The target was a YbaB/EbfC family DNA-binding protein from Nonomuraea.

Target sequence: MNESGSFDPELDRLVAEFRAEAQPLSDVIGQVNEIQGEAASAGGKVVVRVAPSGELLGLRIDRRAMRMGSEDLAEAIMDAARQAMMDAGRKTMQVAKPYLDLE

Starting antibody Fv, numbered sequentially along each chain: VH: QVQLVQSGAEVKKPGSSVKVSCKASGGTYSLGSTSWVRQAPGQGLEYLGYINSLRDEIRYNQKFKGRVTITADKSTSTAYMELSSLRSEDTAVYYCAREEYNLLLGRYTEYWGQGTMVTVSS VL: DVVMTQSPLSLPVTLGQPASISCRSSQSENIIVITLDNYWFQQRPGQSPRRLIYKISNRTSGVPDRFSGSGSGTDFTLKISRVEAEDVGVYYCMQADGETYTFGQGTKLEIK

The two are predicted to dock like this:
Amino acid sequence: MNESGSFDPELDRLVAEFRAEAQPLSDVIGQVNEIQGEAASAGGKVVVRVAPSGELLGLRIDRRAMRMGSEDLAEAIMDAARQAMMDAGRKTMQVAKPYLDLE
Amino acid sequence: QVQLVQSGAEVKKPGSSVKVSCKASGGTYSLGSTSWVRQAPGQGLEYLGYINSLRDEIRYNQKFKGRVTITADKSTSTAYMELSSLRSEDTAVYYCAREEYNLLLGRYTEYWGQGTMVTVSS
Amino acid sequence: DVVMTQSPLSLPVTLGQPASISCRSSQSENIIVITLDNYWFQQRPGQSPRRLIYKISNRTSGVPDRFSGSGSGTDFTLKISRVEAEDVGVYYCMQADGETYTFGQGTKLEIK
């Protein structure tokens, strides 16, 4: 219960020690996981967001982009996705660089 | 283990400002986003904005743009939210929230402050 | 410009039965938005909110596995496989709206 919040004090202490020692790596991983690369194409009518892994996180299409025809729209999406991945990479490097001894 | 402790309740006059603090205490401090959310009495939740000190990223809900300022002090593990030009409809409980990635579990742990009641009355 | 609409707004449930809450983001007439940046929150009576689900289907640490999230496009669902007395409260969906986030209006879950 509350007064026995540490049901196993030795296990709680060991977990706290491991967490403290891993904190810098945990912080970096947590920050990288939150990064979204973003880019636009087609004059801003297509916007793509991606994770550093390349996972597509979001796509916004202005209805006027539909006038492009399917092939041109597909190319615009691919272009924005490529640029978004480059943006995610830049942001990832900015976050990770101090923790990879590249100071 | 980790607690977010917010500053105490405030009563304010229309047109003034309020600054709410949110300090992380206990456990291991971590870097990440601090979010601010409010809830008027009997109403739902409303997002105000966040700050991520590692990425130097601050974002504000456009509804409050120009009136809300969010800052953080890493050395004291404290985040702040200031709301200016107060109106009666700004009467609400203001919450902070932070998250920490737990490497052992492979998922995020989230922490919330207890809330700060801000009352704006003439 | 995103509006999050929850359904139902009130959800009486018998203990031990499943519950399901839907959330839909509105689309601008001239803009199509698809996002994975969707979240679910719980607020028990008299308590601070807590996040149950982040990025559609990931449970926050400490959240029981009877809670699950799913969805795609503009439609998202929170499911509780077996409602317990401690699940009473208000549930909110939240989604990215460009700069920050927008909450739904809330769904009040009650035991009948």

Every structure and binding outcome here was computed, and nothing was measured.

## Mutant 1: VH S30L and VL I32D

VH Ser30 only grazed target Asp27, while VL Ile32, in CDR-L1, paired its backbone with that of target Ile61. In silico, S30L with I32D sharply lowered the predicted affinity, so the starting design remained the current lead. No reliable pose emerged. A charge beside the paired backbones may have been costly, but the substitutions were not tested separately.

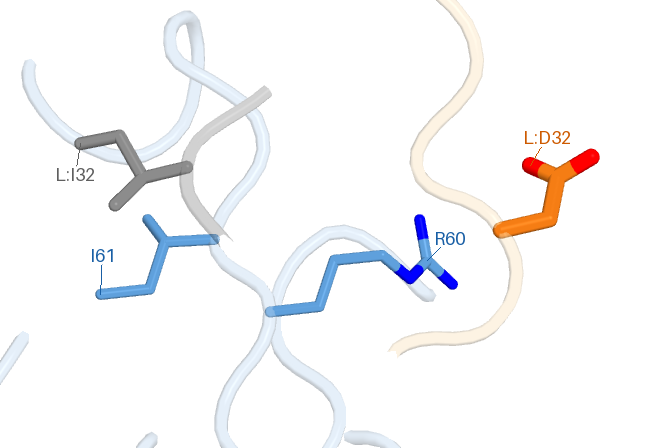
VL I32D laid onto the earlier design's pose near target Arg60 and Ile61, with the old side chain gray, the new one orange and target residues blue. Dashes in these pictures mark polar contacts in a single prediction; the text counts only contacts that most of the models share.

## Mutant 2: VH T28L

Thr28, in CDR-H1, rested against target Gln23. With T28L, the binder was expected to hold the target much as before, and the substitution was not kept. The leucine leaned on target Ala20 instead, apparently trading one small helix contact for another.

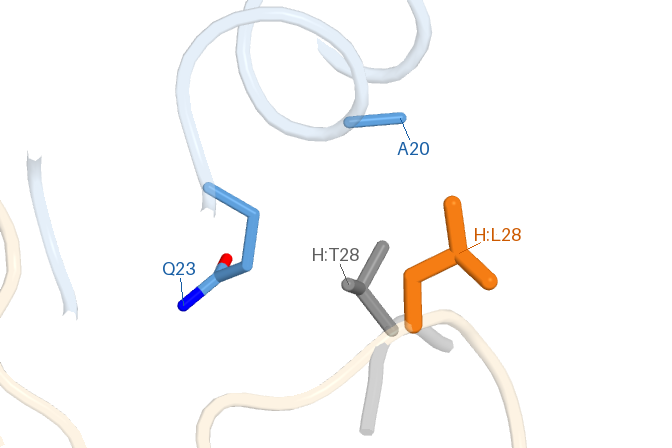
VH T28L with target Ala20 and Gln23.

## Mutant 3: VL E29W and K55N

Glu29 in CDR-L1 brushed target Arg63, and Lys55 in CDR-L2 lay just within reach of target Asn33 and Gln36. In models of the complex, this mutant bound far less favorably than the current lead and was dropped. It could not be placed with confidence, and such faint original contacts did not explain so large a loss.

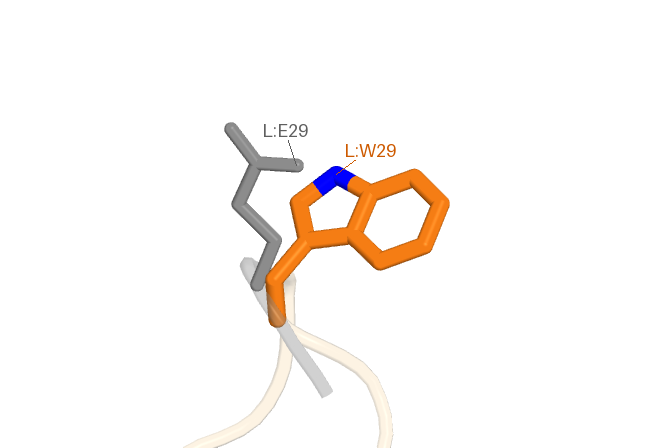
VL E29W, with no target residue close enough to draw.

## Mutant 4: VL N30D

Asn30 made a main-chain hydrogen bond with the backbone of target Arg63. Judged against the current lead, the N30D mutant's predicted hold was neither firmer nor looser, so asparagine stayed. The aspartate kept that bond and added a salt bridge to Arg63, while VL Asp37 gained one to target Arg49. These ion pairs may have repaid little more than the cost of shedding water.

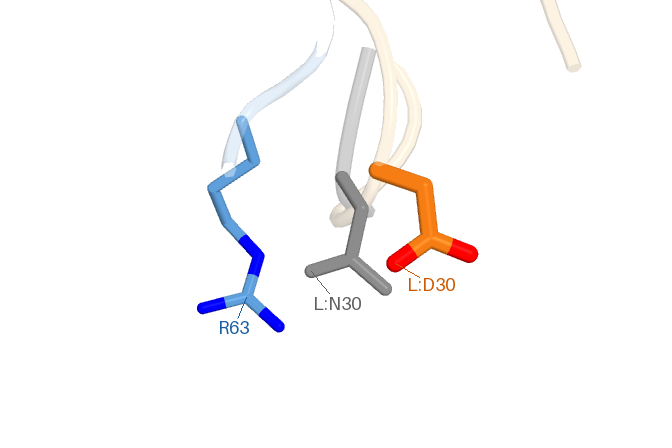
VL N30D with target Arg63.

## Mutant 5: VH T28I and VL E29D

VH Thr28 lay against target Gln23, and VL Glu29 had only a glancing contact with target Arg63. The short version for T28I with E29D: no predicted change, and neither was kept. Ile28 skimmed target Ala20 and Gln23, and Asp29 had no lasting contact. Elsewhere, VH Leu104 met target Phe18 and VL Asp37 paired with target Arg49. As with T28L, VH position 28 seemed too peripheral for extra hydrophobic bulk to matter.

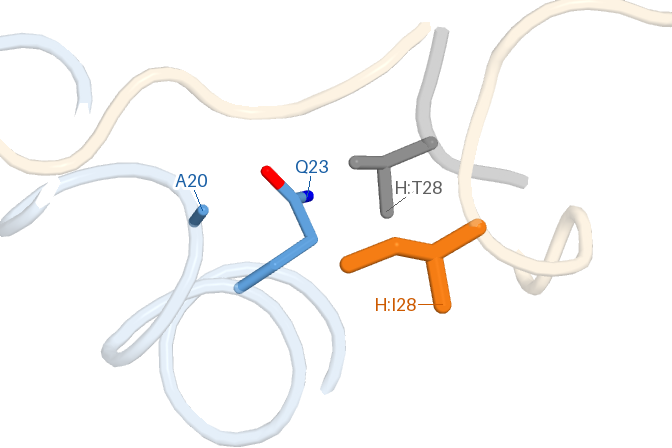
VH T28I with target Ala20 and Gln23, the old binder laid onto the new pose.

## Mutant 6: VH N102P and VL T35P

VH Asn102, in CDR-H3, lightly touched target Arg19 and Ser26, and VL Thr35 hydrogen-bonded to target Arg49. In silico, the prolines greatly reduced the expected affinity and were discarded. There was no dependable pose. VL position 35 sat between residues bonded to the backbone of target Leu57 and Leu59, so proline may have distorted that pairing, although the VH substitution could also have contributed.

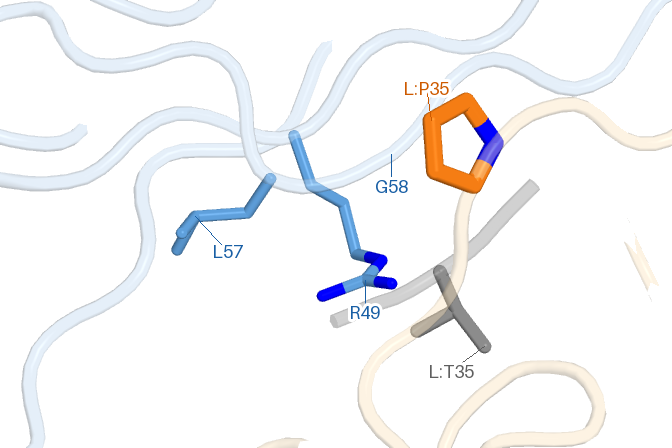
VL T35P with target Arg49, Leu57 and Gly58.

## Mutant 7: VH L103I

Leu103, in CDR-H3, sat loosely over target Ala22, Ser26 and Ile29. With L103I, the binder was predicted to bind about as avidly as before, and leucine was retained. Isoleucine settled against target Leu25, Ser26 and Ile29, and VH Leu104 reached target Phe18. This helix face seemed to accept either aliphatic shape.

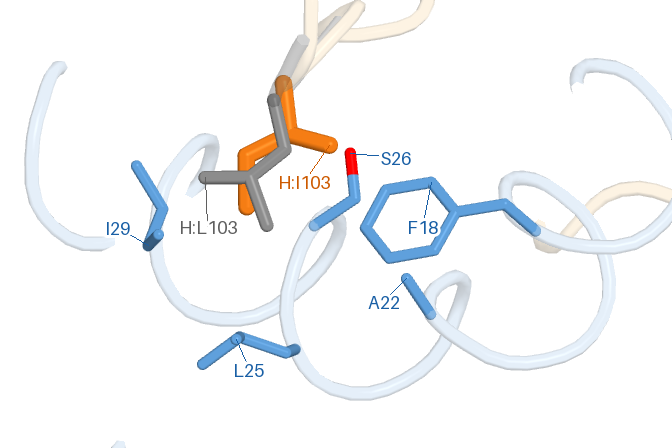
VH L103I with target Phe18, Ala22, Leu25, Ser26 and Ile29.

## Mutant 8: VH E99Q and Y101G

Glu99 sat near the like charge of target Glu34. Tyr101 covered target Ile29 and Gly30 and made a backbone hydrogen bond to target Ser26. In the modelled complex, this mutant bound less favorably than the current lead and was set aside. Its pose was uncertain, but losing the aromatic ring and loosening CDR-H3 plausibly outweighed any relief of repulsion.

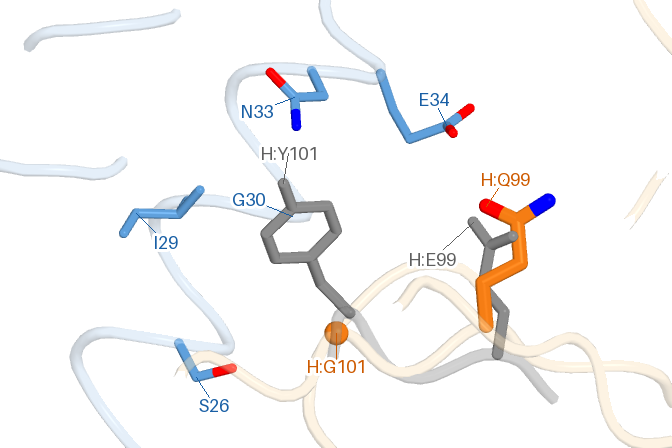
VH Y101G and E99Q with target Ser26, Ile29, Gly30, Asn33 and Glu34.

## Mutant 9: VH L54Y and Y101I

Leu54, in CDR-H2, pressed against target Gln31, and Tyr101 lay across target Ile29 and Gly30. Judged against the current lead, this mutant's computed hold was looser, and it was not pursued. No trustworthy pose was available. A branched side chain may have covered the helix less well than a flat ring, though the added bulk at VH position 54 could equally have been responsible.

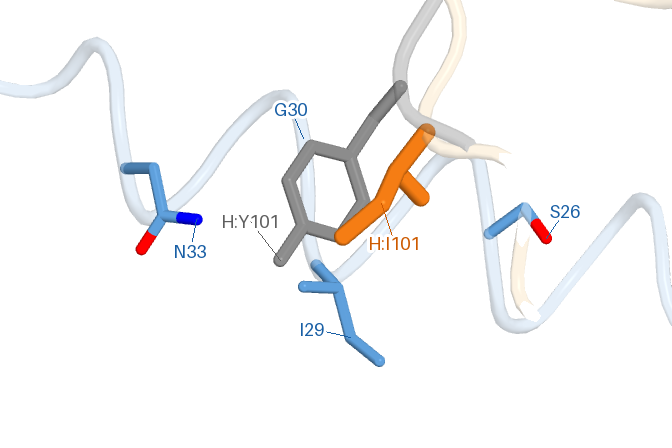
VH Y101I with target Ser26, Ile29, Gly30 and Asn33.

## Mutant 10: VH G32H and VL D97E

VH Gly32 scarcely reached target Gln31, and VL Asp97, in CDR-L3, had no consistent partner on the target. The short version for G32H with D97E: better predicted binding, and this became the current lead. His32 lightly contacted target Asp27 and Gln31, while Glu97 formed salt bridges with target Arg49 and Arg60. VL Ile32 also packed against target Arg63, and VL Asp37 paired with Arg49. Glutamate's extra methylene probably brought its charge within range of the arginines, but the histidine's share of the gain was unresolved.

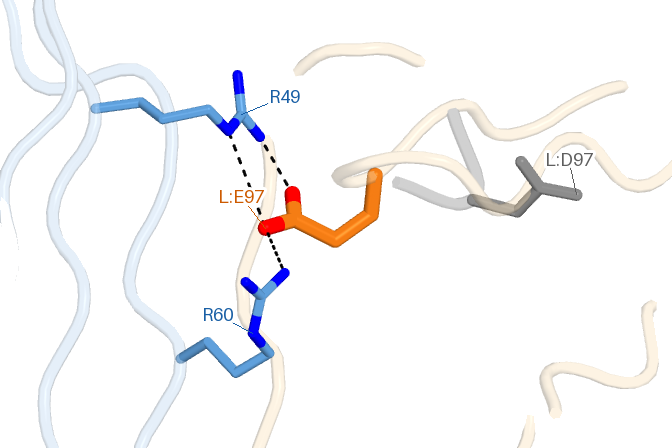
VL D97E with target Arg49 and Arg60.

## Mutant 11: VH E99P and N102D

Glu99 still faced target Glu34, and Asn102 made only marginal contact with target Arg19 and Ser26. In silico, E99P with N102D raised the predicted affinity, and both were carried forward. Pro99 just touched Glu34, and Asp102 lay against Arg19 in a salt bridge. Removing a repulsion and adding an attraction could each have helped. The gain came despite VL Ile32 leaving target Arg63 and VL Glu97 losing its bridge to target Arg60.

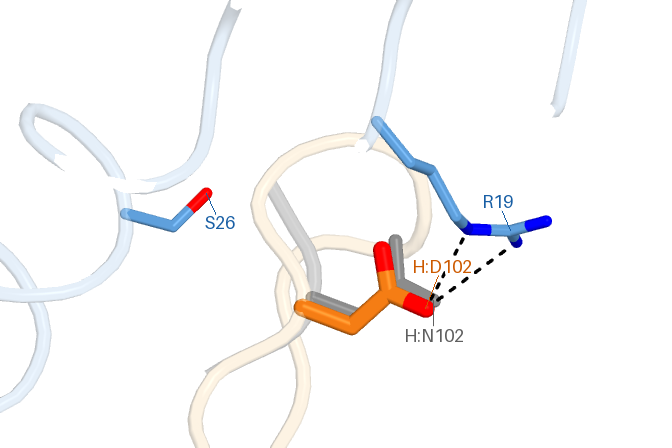
VH N102D with target Arg19 and Ser26.

## Mutant 12: VL L36M

Leu36 both packed against target Leu57 and paired with its backbone. With L36M, binding was expected to be about the same, and the current lead stood. Methionine preserved both interactions, and VL Ile32 regained target Arg63. A similarly sized hydrophobic side chain apparently served equally well.

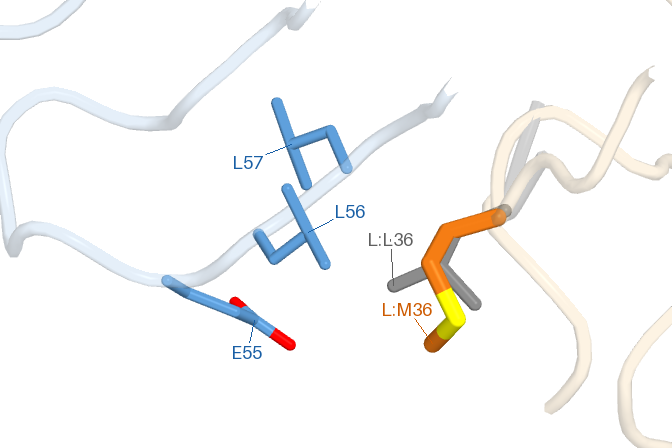
VL L36M with target Glu55, Leu56 and Leu57.

## Mutant 13: VH D102P and VL N30G

VH Asp102 held the salt bridge to target Arg19, and VL Asn30 bonded to the backbone of target Arg63. In models of the complex, this mutant bound less favorably than the current lead and was rejected. Gly30 kept its backbone bond, but Pro102 merely grazed target Ser26. VH Tyr101 shifted from target Ser26 and Ile29 to Glu34, VH Arg55 lost its bridge to that glutamate, and VH Leu103 met Arg19. The lost ion pairs and rearranged CDR-H3 were the likelier cause, though glycine's flexibility could not be excluded.

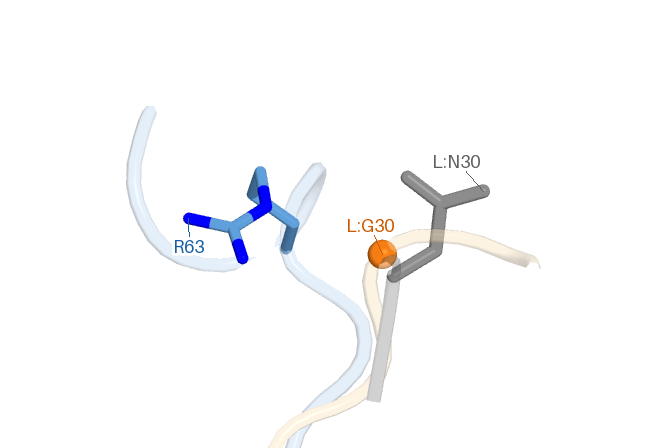
VL N30G with target Arg63.

## Mutant 14: VH L103D

In the current lead, Leu103 lay against target Leu25 and Ser26, with a backbone hydrogen bond to the serine. Judged against that lead, the L103D mutant's predicted hold was far looser, so leucine stayed. Aspartate found no stable contact. VH Tyr101 slipped from target Ser26 and Ile29 toward Asn33, and VH His32 lost a hydrogen bond to target Asp27. Since isoleucine had been tolerated, this patch probably needed a nonpolar partner.

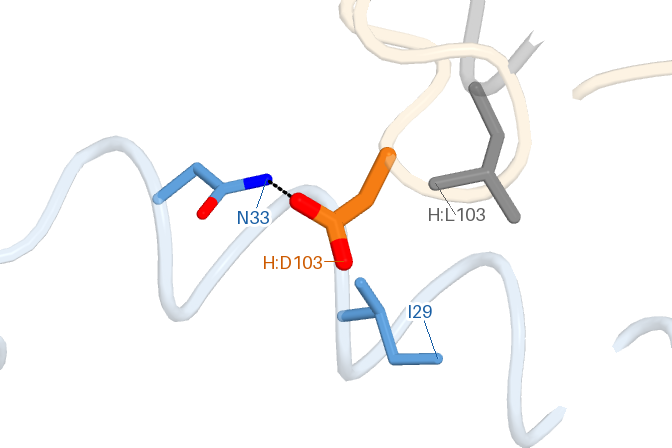
VH L103D with target Ile29 and Asn33, the old binder laid onto the new pose.

## Mutant 15: VL D37L

Asp37 hydrogen-bonded to target Gln36 and formed a salt bridge with target Arg49. The short version for D37L: computed binding was essentially unchanged, and aspartate was kept. Leucine only brushed those residues and target Leu57. VL Lys55 gained a bridge to target Glu55, while VH His32 lost its bond to target Asp27. Either the new bridge compensated or the aspartate's contacts had been worth little.

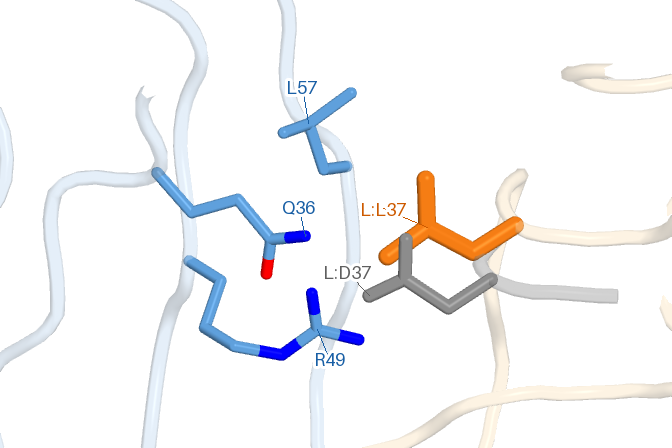
VL D37L with target Gln36, Arg49 and Leu57.

## Mutant 16: VH Y108G

Tyr108, in CDR-H3, lay over target Gly30 and hydrogen-bonded to its backbone. In silico, Y108G lowered the expected affinity and was not adopted. The new glycine made no sustained contact, and VH His32 lost its bond to target Asp27. A glycine leaves a helix backbone exposed, and the tyrosine had probably suited that flat spot on the target with both ring and hydroxyl.

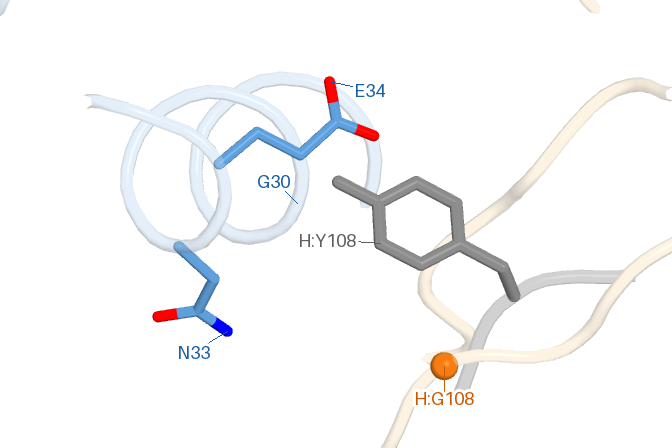
VH Y108G with target Gly30, Asn33 and Glu34.

## Mutant 17: VL T35N

Thr35, in CDR-L1, hydrogen-bonded to target Arg49. With T35N, the binder was predicted to bind more avidly, and this became the current lead. Asparagine kept the bond to Arg49, but the preceding stretch of the loop changed register. VL Glu29 replaced Asn30 as the backbone partner of target Arg63, which also gained a bond from VL Ser28. VL Asn30 replaced Ile31 against target Arg60, and VL Ile31 took over from Ile32 opposite target Ile61. Asparagine allows more backbone conformations than threonine and may have let the loop seat better, consistent with the poor showing of the mutant carrying proline here.

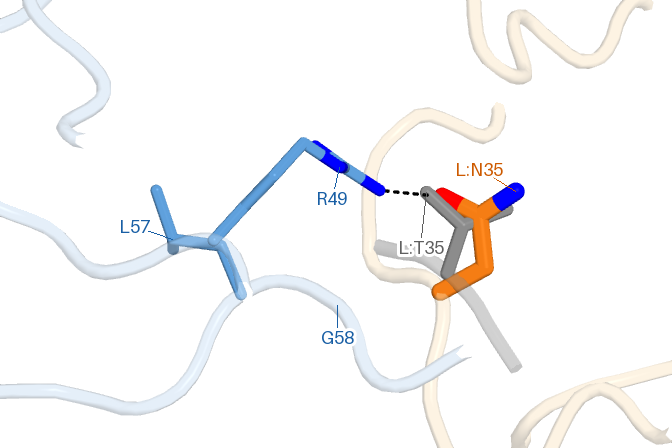
VL T35N with target Arg49, Leu57 and Gly58.

## Mutant 18: VL Q27D

Gln27 made a backbone hydrogen bond to target Arg63. In the modelled complex, the Q27D mutant bound about as favorably as the current lead, so glutamine stayed. The bond persisted, VL Asn30 gained a backbone bond to Arg63, and VL Glu97 bridged to target Arg49. A main-chain contact was presumably indifferent to this change of side chain.

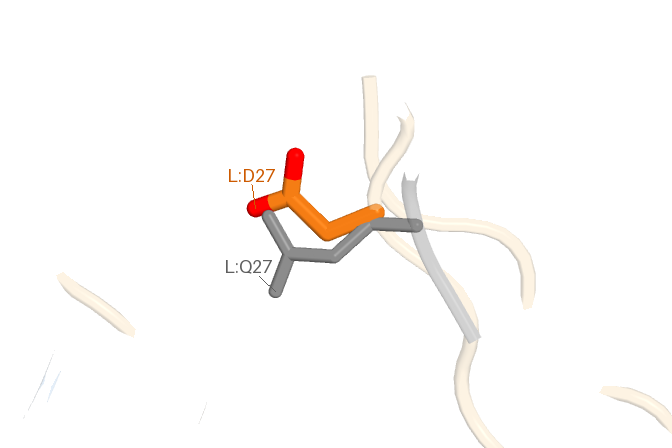
VL Q27D, with no target residue near enough to be shown.

## The final design and the target's preferences

The best design overall was mutant 17, carrying VH G32H, E99P and N102D with VL T35N and D97E. It was predicted to bind far better than the start, through a confidently modelled interface.

Final sequence: VH: QVQLVQSGAEVKKPGSSVKVSCKASGGTYSLHSTSWVRQAPGQGLEYLGYINSLRDEIRYNQKFKGRVTITADKSTSTAYMELSSLRSEDTAVYYCARPEYDLLLGRYTEYWGQGTMVTVSS VL: DVVMTQSPLSLPVTLGQPASISCRSSQSENIIVINLDNYWFQQRPGQSPRRLIYKISNRTSGVPDRFSGSGSGTDFTLKISRVEAEDVGVYYCMQAEGETYTFGQGTKLEIK

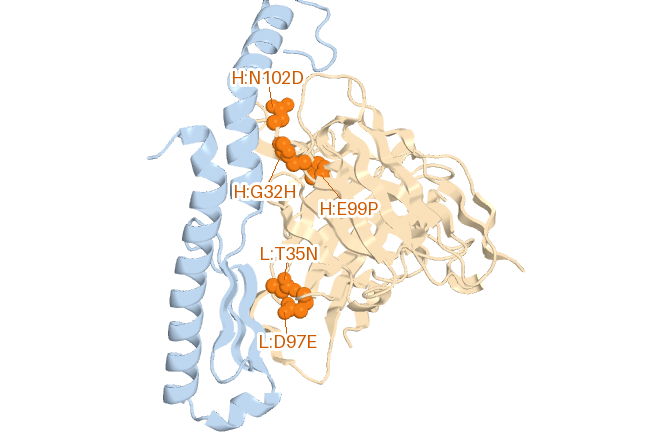
The whole final complex, with the target pale blue, the binder pale orange and side chains that differ from the start as orange spheres.

Along the target's strand, the predictions favored an extended CDR-L1 pairing its backbone with target Leu57, Leu59, Ile61 and Arg63. They favored hydrophobic side chains at VL 31 to 34 and 36, and asparagine at VL 35 facing target Arg49. Acidic residues within reach of arginines, VL Glu97 by target Arg60 and VH Asp102 by target Arg19, also featured, although each arrived with a second substitution.

Along the target's helix, they favored an aliphatic residue at VH 103 against target Leu25 and Ser26, tyrosines at VH 101 and 108 around target Gly30, and uncharged VH Pro99 near target Glu34. VH His32, Asn52, Leu54 and Arg55 surrounded target Gln31, and VH Leu104 met target Phe18.

The predictions argued against an acidic residue at VH 103 and against stripping the CDR-H3 tyrosines. Less certainly, because these came in pairs, they disfavored aspartate at VL 32, proline at VL 35 or VH 102, and VL E29W with K55N. Extra bulk at VH 28 and acidic residues at VL 27 or 30 brought no predicted benefit, even where a new salt bridge formed.